Side-chain replacements in a minibinder against a bacterial DUF488 family protein

The binder covers a mixed surface on its target, a bacterial DUF488 family protein. Hydrophobic side chains from a strand and a neighbouring helix form a patch, with acidic loop residues, arginines and a lysine around it. The binder is a chain of 63 residues folded into two helices joined by a loop.

Target sequence: MRRPPGIRVKRAEDPPAADDGIRFLVDRNWPRHLRQEAISVDGWLRDLAPSAALWRRFKDRPDRWGEFLTRYFAELDAKRRLWWPLAQAARKERVTLLYSTRDPLHNCAVALRQYLFAKLSSPGFLYRNSAKN

Starting binder sequence: SLTIEEARKIAIEEFNRKFPPPGGSSSSSSRRRRKAMKETQKDYVALFLEEYAEAQAAEAEAQ

Modelled complex:
Amino acid sequence: MRRPPGIRVKRAEDPPAADDGIRFLVDRNWPRHLRQEAISVDGWLRDLAPSAALWRRFKDRPDRWGEFLTRYFAELDAKRRLWWPLAQAARKERVTLLYSTRDPLHNCAVALRQYLFAKLSSPGFLYRNSAKN
Amino acid sequence: SLTIEEARKIAIEEFNRKFPPPGGSSSSSSRRRRKAMKETQKDYVALFLEEYAEAQAAEAEAQ
Repeated sequence: MRRPPGIRVKRAEDPPAADDGIRFLVDRNWPRHLRQEAISVDGWLRDLAPSAALWRRFKDRPDRWGEFLTRYFAELDAKRRLWWPLAQAARKERVTLLYSTRDPLHNCAVALRQYLFAKLSSPGFLYRNSAKN
Repeated sequence: SLTIEEARKIAIEEFNRKFPPPGGSSSSSSRRRRKAMKETQKDYVALFLEEYAEAQAAEAEAQ
């Protein structure tokens, strides 16, 4: 029986594990230390990271995490073409989302994972052309 | 207006910019990752083409 894949979140500087599967960096900017290790990343999700304005407003405000999530998820709702194929991949393979910021609980990778899990549970997810969803 | 083939080429180029393939590795785990990314590309391209067709239909309706 094939193990159901999941979406893992890891600090980008942690060593890669054999079962990380497909590894994506969730960051608008490429952190300096990851440039030395770029070959361990299968893709850079710059366009799925929060907008610069949104991130600037909330990056130092973990006390407003709920408000950040609401606004970030609204941005992602407009980007189904970018995130839907990634969520589909996560049904078949392990996907590891990497973050490079300090807070392990309040970062872009954690937020994106939460969004993708919600969408994977959605009744309309399986239909590729669910533009409203 | 683009042909279907032109739109597909643009979609693939866009996908490769956003999800660049890893370096030329021949290990089995690298092959599995390449295969998984190829399937992800197919899903991306299909969605791109559906959105393009919808946009073309909407533009024609607006005339």

All structures and binding outcomes here are computational predictions, not measurements. Every replacement is in the binder, and each design is made from and compared with the baseline, the best design so far.

The first design changes alanine 36 to serine, glutamate 39 to arginine and glutamate 51 to glutamine, all in the second helix. Ala36 rests against the target's Ile22 and Glu93, while Glu39 and Glu51 form salt bridges with target Lys92 and Arg81, respectively. Predicted affinity falls sharply, and no reliable bound arrangement emerges. Losing charge pairs while making a small contact polar may be too much at once, but the effects cannot be separated.

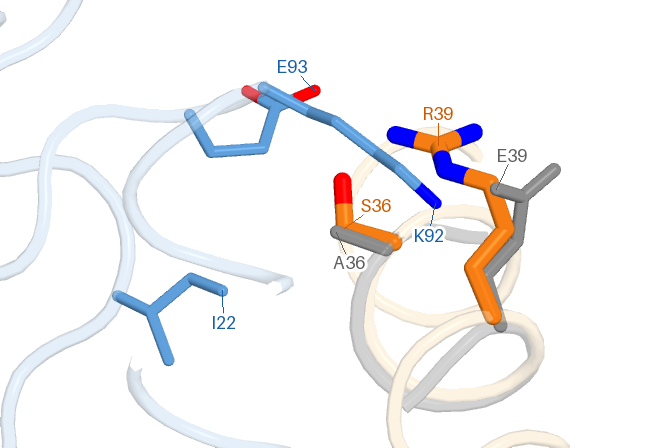
Alanine 36 to serine and glutamate 39 to arginine, overlaid on the baseline pose near target Ile22, Lys92 and Glu93, with old side chains gray, new ones orange and target residues blue. Dashes in these pictures mark polar contacts in a single prediction; some don't hold up in repeat predictions, and the text doesn't count them.

The next design changes only alanine 36 to serine and glutamate 51 to glutamine, again altering the contacts with target Ile22, Glu93 and Arg81. Computed binding goes far down, and the binder's placement is uncertain. The replacement at position 39 is therefore not needed for a large loss, although either remaining one could be responsible in this background.

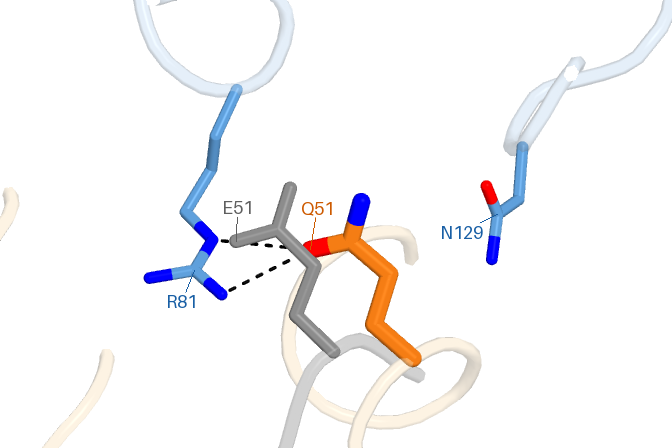
Glutamate 51 to glutamine, beside target Arg81 and Asn129.

Binder Glu14, in the first helix, and Glu51 both pair with target Arg81. Changing glutamate 14 to lysine and glutamate 51 to arginine is predicted to be very harmful. No dependable complex forms, plausibly because two positive side chains now repel the arginine that the glutamates attracted.

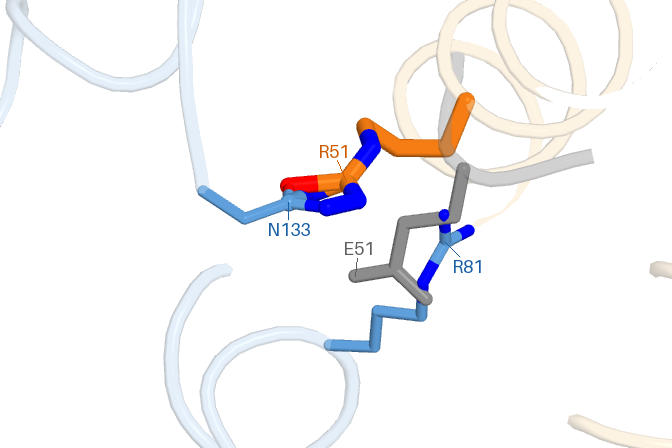
Glutamate 51 to arginine, with target Arg81 and Asn133.

Another design combines alanine 36 to valine, next to target Ile22 and Glu93, with tyrosine 44 to glycine. The tyrosine, midway along the second helix, lies across target Arg81, Leu82 and Pro85. Predicted affinity falls steeply, leaving no trustworthy contacts to inspect. Glycine removes a broad packing surface and tends to destabilize helices, though the branched valine could also contribute.

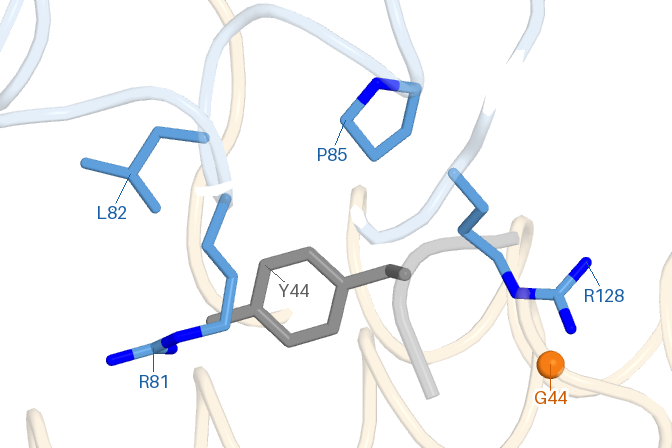
Tyrosine 44 to glycine, overlaid on the baseline pose with target Arg81, Leu82, Pro85 and Arg128.

Lysine 18 to tyrosine comes together with alanine 36 to arginine and tyrosine 44 to valine. Lys18, in the first helix, pairs with target Asp47 and touches Leu82, while the other two make the contacts just described. The combination is predicted to be severely harmful, and the binder finds no settled position. A lost salt bridge, a much longer side chain at 36 and reduced coverage at 44 are all possible causes.

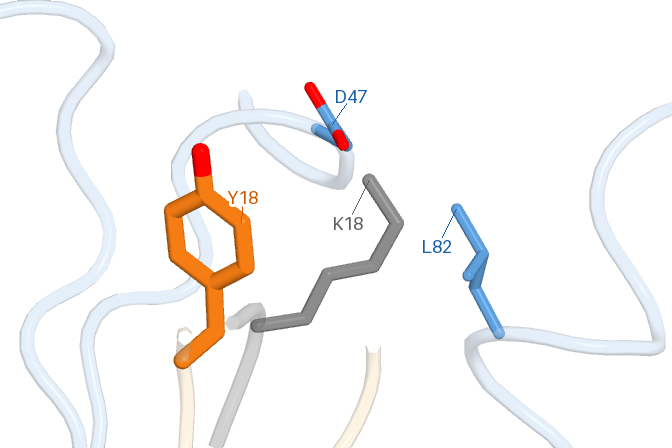
Lysine 18 to tyrosine, overlaid on the baseline pose beside target Asp47 and Leu82.

Tyrosine 44 to valine is next paired with glutamate 50 to glutamine. This replaces both the ring on the target helix and a salt bridge to target Arg128. Computed binding goes down by a wide margin, without a clear docking position. Every design lacking binder Tyr44 has fared badly, which suggests that the ring matters, although none replaces it alone.

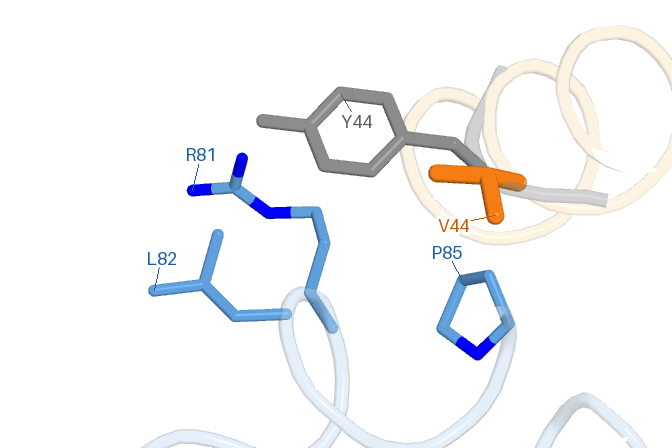
Tyrosine 44 to valine, overlaid on the baseline pose against target Arg81, Leu82 and Pro85.

Further along the second helix, a design changes leucine 47 to tryptophan and glutamate 51 to aspartate. Leu47 nestles among target Arg81, Trp84, Pro85 and Arg128, and Glu51 pairs with that same Arg81. The result is a large fall in predicted affinity and an ill-defined complex. Tryptophan may be too bulky for the space, and aspartate, despite keeping the charge, may be too short to reach its partner.

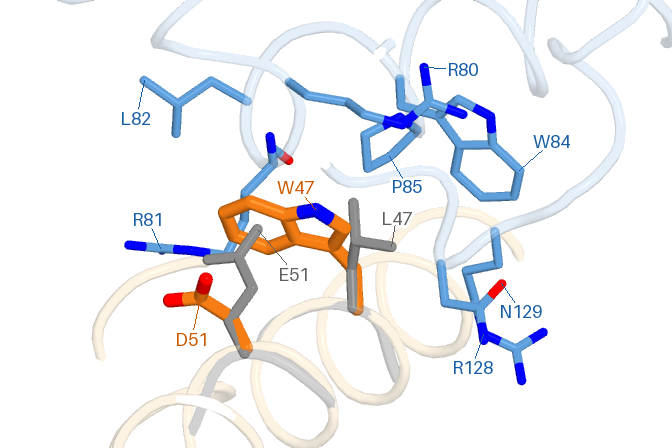
Leucine 47 to tryptophan and glutamate 51 to aspartate, overlaid on the baseline pose among target Arg80, Arg81, Leu82, Trp84, Pro85, Arg128 and Asn129.

The following design changes serine 28 to leucine and threonine 40 to valine. Ser28 sits in the loop without a lasting target contact, and Thr40, in the second helix, touches target Pro85. The pair is predicted to be helpful. Val40 keeps the proline contact, and Leu28 has no consistent partner. Elsewhere, binder Phe19 gains contact with target Leu82, binder Pro22 meets target Val41, and the backbone of binder Gly23 hydrogen bonds to target Gln36. Valine resembles threonine with a methyl in place of the hydroxyl, which may suit the nonpolar proline, but the loop replacement could share the credit. Both are carried into the new baseline.

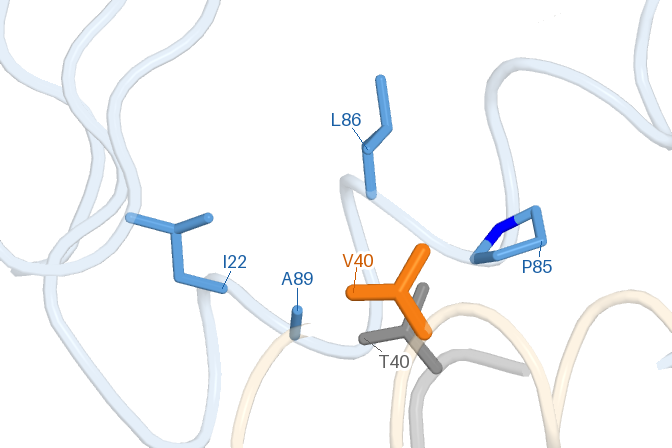
Threonine 40 to valine, with target Ile22, Pro85, Leu86 and Ala89.

On this baseline, alanine 36 to glycine and phenylalanine 48 to leucine alter residues that lean on target Ile22 and Arg81, respectively. Computed binding goes down. Gly36 only grazes target Ile22 and Glu93, while Leu48 still meets Arg81. Binder Glu14 loses its salt bridge to that arginine, and binder Phe19 loses contact with target Leu86. The smaller side chains probably loosen the fit, and neither is kept.

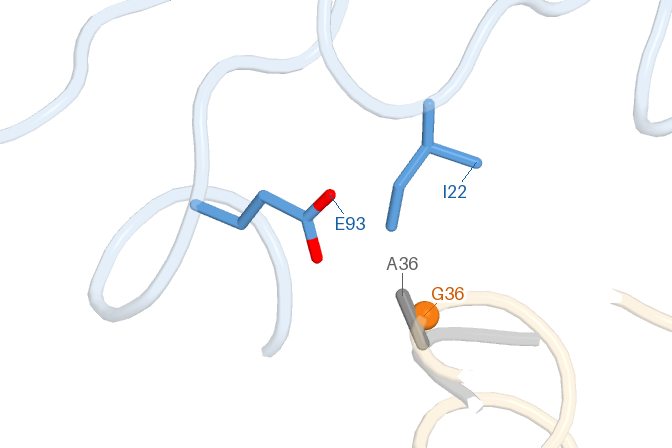
Alanine 36 to glycine, beside target Ile22 and Glu93.

Next come valine 40 to glycine, glutamate 50 to lysine and glutamate 61 to alanine. Val40 touches target Pro85, Glu50 pairs with target Arg128, and Glu61, near the helix end, has no regular partner. Predicted affinity falls a long way, and the binder cannot be placed with confidence. Lost packing, a more flexible helix and a reversed charge facing the arginine could each contribute.

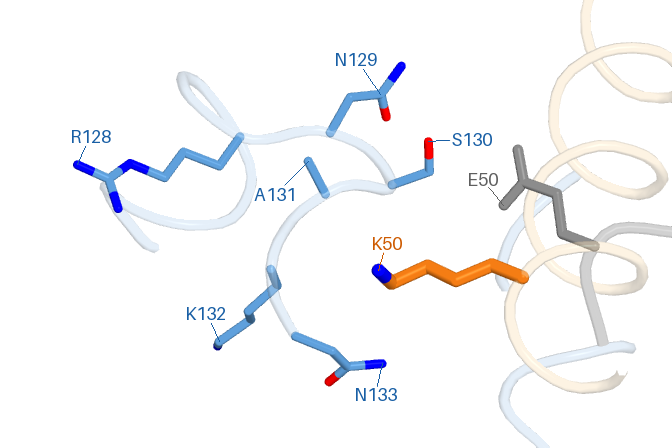
Glutamate 50 to lysine, with target Arg128, Asn129, Ser130, Ala131, Lys132 and Asn133.

Proline 20 to alanine, in the loop, is then combined with glutamate 39 to arginine and glutamate 51 to glutamine. Pro20 lies against target Trp44 and shares a backbone hydrogen bond with it, Glu39 now only brushes target Lys92, and Glu51 pairs with target Arg81. Computed binding goes up, making this the baseline. Arg39 forms a salt bridge with target Glu93, and Gln51 lies along target Arg81 and hydrogen bonds to it. Ala20 hardly touches target Trp44, but binder Phe19 takes over the backbone bond. Binder Pro22 shifts from target Val41 to Trp44, and binder Pro21 takes up the valine.

A reseated loop and a better charge partner at 39 may explain the gain. The same replacements at 39 and 51 appeared in the first design, so their value seems to depend on what accompanies them.

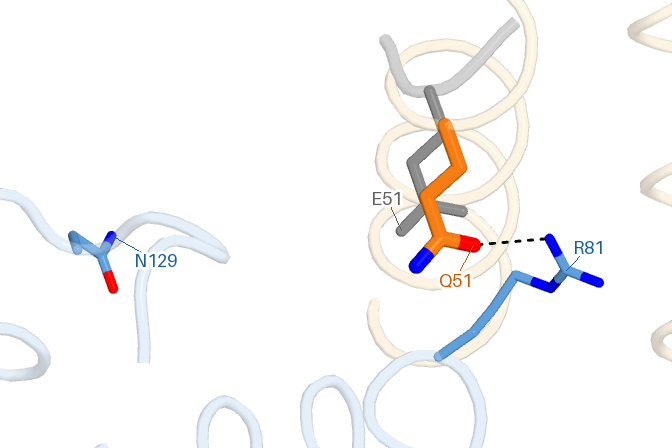
Glutamate 51 to glutamine, near target Arg81 and Asn129.

From here, a design changes arginine 17 to glutamate, at a first-helix position with no steady contact, and alanine 36 to serine, against target Ile22 and Glu93. These are predicted to be harmless but bring no gain, so the baseline stays. Glu17 skims target Arg46, and Ser36 hydrogen bonds to target Glu93. That bond may be offset as binder Arg32 loses its salt bridge to the same glutamate and binder Met37 leaves target Ile22.

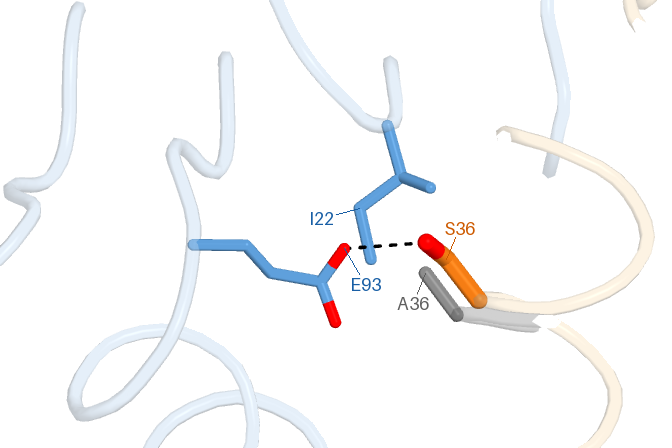
Alanine 36 to serine, with target Ile22 and Glu93.

Alanine 36 to serine is also tried with tyrosine 52 to tryptophan, at a second-helix position that does not engage the target. Predicted affinity holds about level, and the baseline is unchanged. Trp52 finds no partner, while Ser36 touches target Ile22 and hydrogen bonds to Glu93. Binder Arg32 and Met37 lose the same contacts as before, again suggesting an even trade.

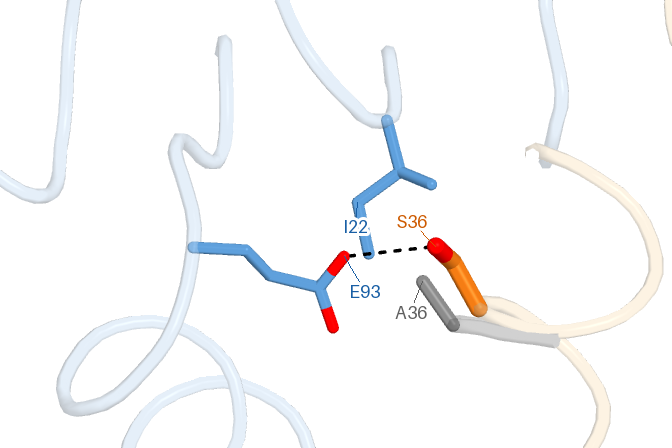
Alanine 36 to serine, facing target Ile22 and Glu93.

Isoleucine 4 to valine and arginine 17 to glutamate, both at first-helix positions without stable target contacts, accompany phenylalanine 48 to tyrosine, whose original ring rests on target Arg81. Computed binding stays about the same, and none is adopted. Val4 and Glu17 do not engage the target, and binder Arg32 loses its bridge to target Glu93. Tyr48 preserves the arginine contact, probably because either aromatic ring can serve.

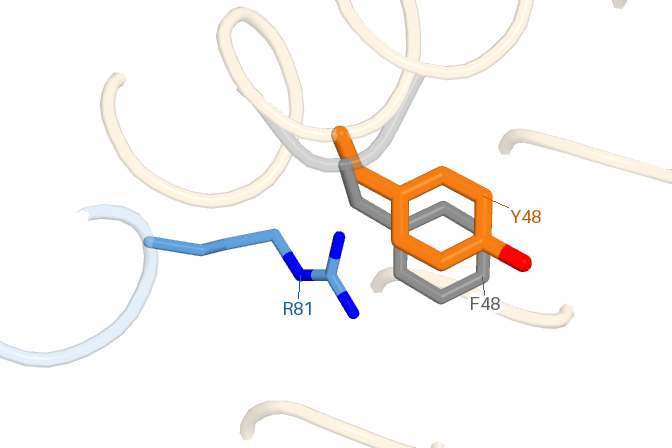
Phenylalanine 48 to tyrosine, against target Arg81.

Another design changes proline 22 to phenylalanine and alanine 36 to lysine. The loop proline touches target Trp30, Gln36 and Trp44, and the alanine touches target Ile22 and Glu93. There is little change in predicted affinity, so the baseline stands. Phe22 lies against target Trp30 and Arg35, while Lys36 pairs with target Asp42 and hydrogen bonds to the backbone of target Gly21. Binder Phe19 gains target Phe24, and binder Arg33 moves its hydrogen bond from target Ser40 to the Asp42 backbone. Binder Pro21 and Arg32 lose target Val41 and Glu93, respectively, so gains and losses may cancel.

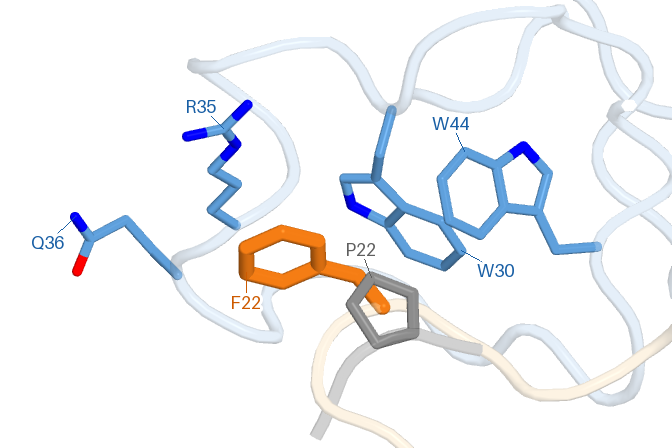
Proline 22 to phenylalanine, among target Trp30, Arg35, Gln36 and Trp44.

Alanine 36 to serine and phenylalanine 48 to tyrosine together revisit the contacts with target Ile22, Glu93 and Arg81. The pair is predicted to be harmless, with no clear benefit, and is not kept. Ser36 touches target Ile22 and hydrogen bonds to Glu93, and Tyr48 stays on target Arg81. Binder Arg32 again loses its salt bridge, which appears to be dispensable.

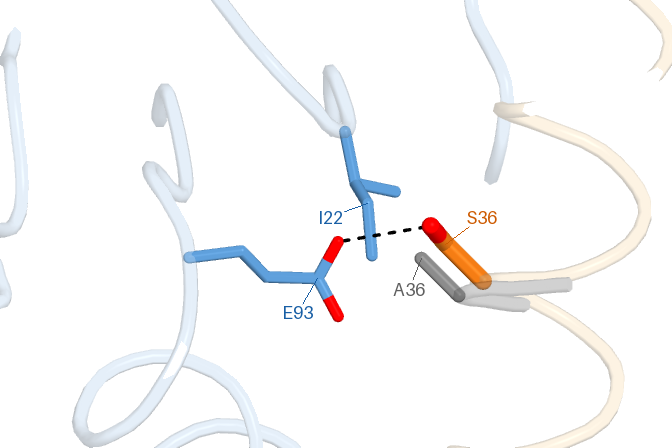
Alanine 36 to serine, next to target Ile22 and Glu93.

The best design overall carries proline 20 to alanine, serine 28 to leucine, glutamate 39 to arginine, threonine 40 to valine and glutamate 51 to glutamine. Its predicted binding is far better than that of the starting design, and its interface is modelled with confidence.

Final binder sequence: SLTIEEARKIAIEEFNRKFAPPGGSSSLSSRRRRKAMKRVQKDYVALFLEQYAEAQAAEAEAQ

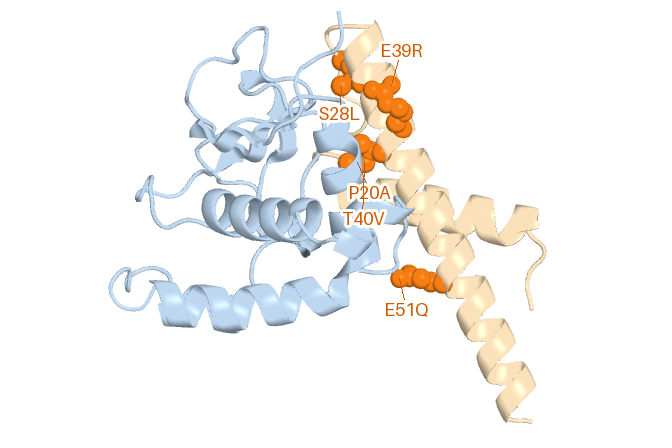
The whole final complex, with the target pale blue, the binder pale orange and side chains that differ from the start as orange spheres.

The predictions favor a binder that surrounds target Arg81 and covers nearby Leu82 and Pro85. On the binder, that means tyrosine at 44, leucine at 47, an aromatic ring at 48, glutamate at 14 and a hydrogen bond acceptor of glutamine's length at 51. Binder Phe19 and Met37 supply hydrophobic cover around target Leu45 and Phe24, respectively, and the loop lies along target Val41 and Trp44. Positive side chains at binder positions 18, 33 and 39 meet target Asp47, Asp42 and Glu93, in that order. Valine at 40 and leucine at 28 are favored as a pair, and in the best background position 36 accepts serine or lysine as well as alanine.

The predictions disfavor glycine on the contact face of the second helix, a small residue at 44, tryptophan at 47 together with aspartate at 51, and positive charges facing target Arg81 or Arg128. Because every design makes several replacements, these preferences are firmer for the combinations than for any single residue.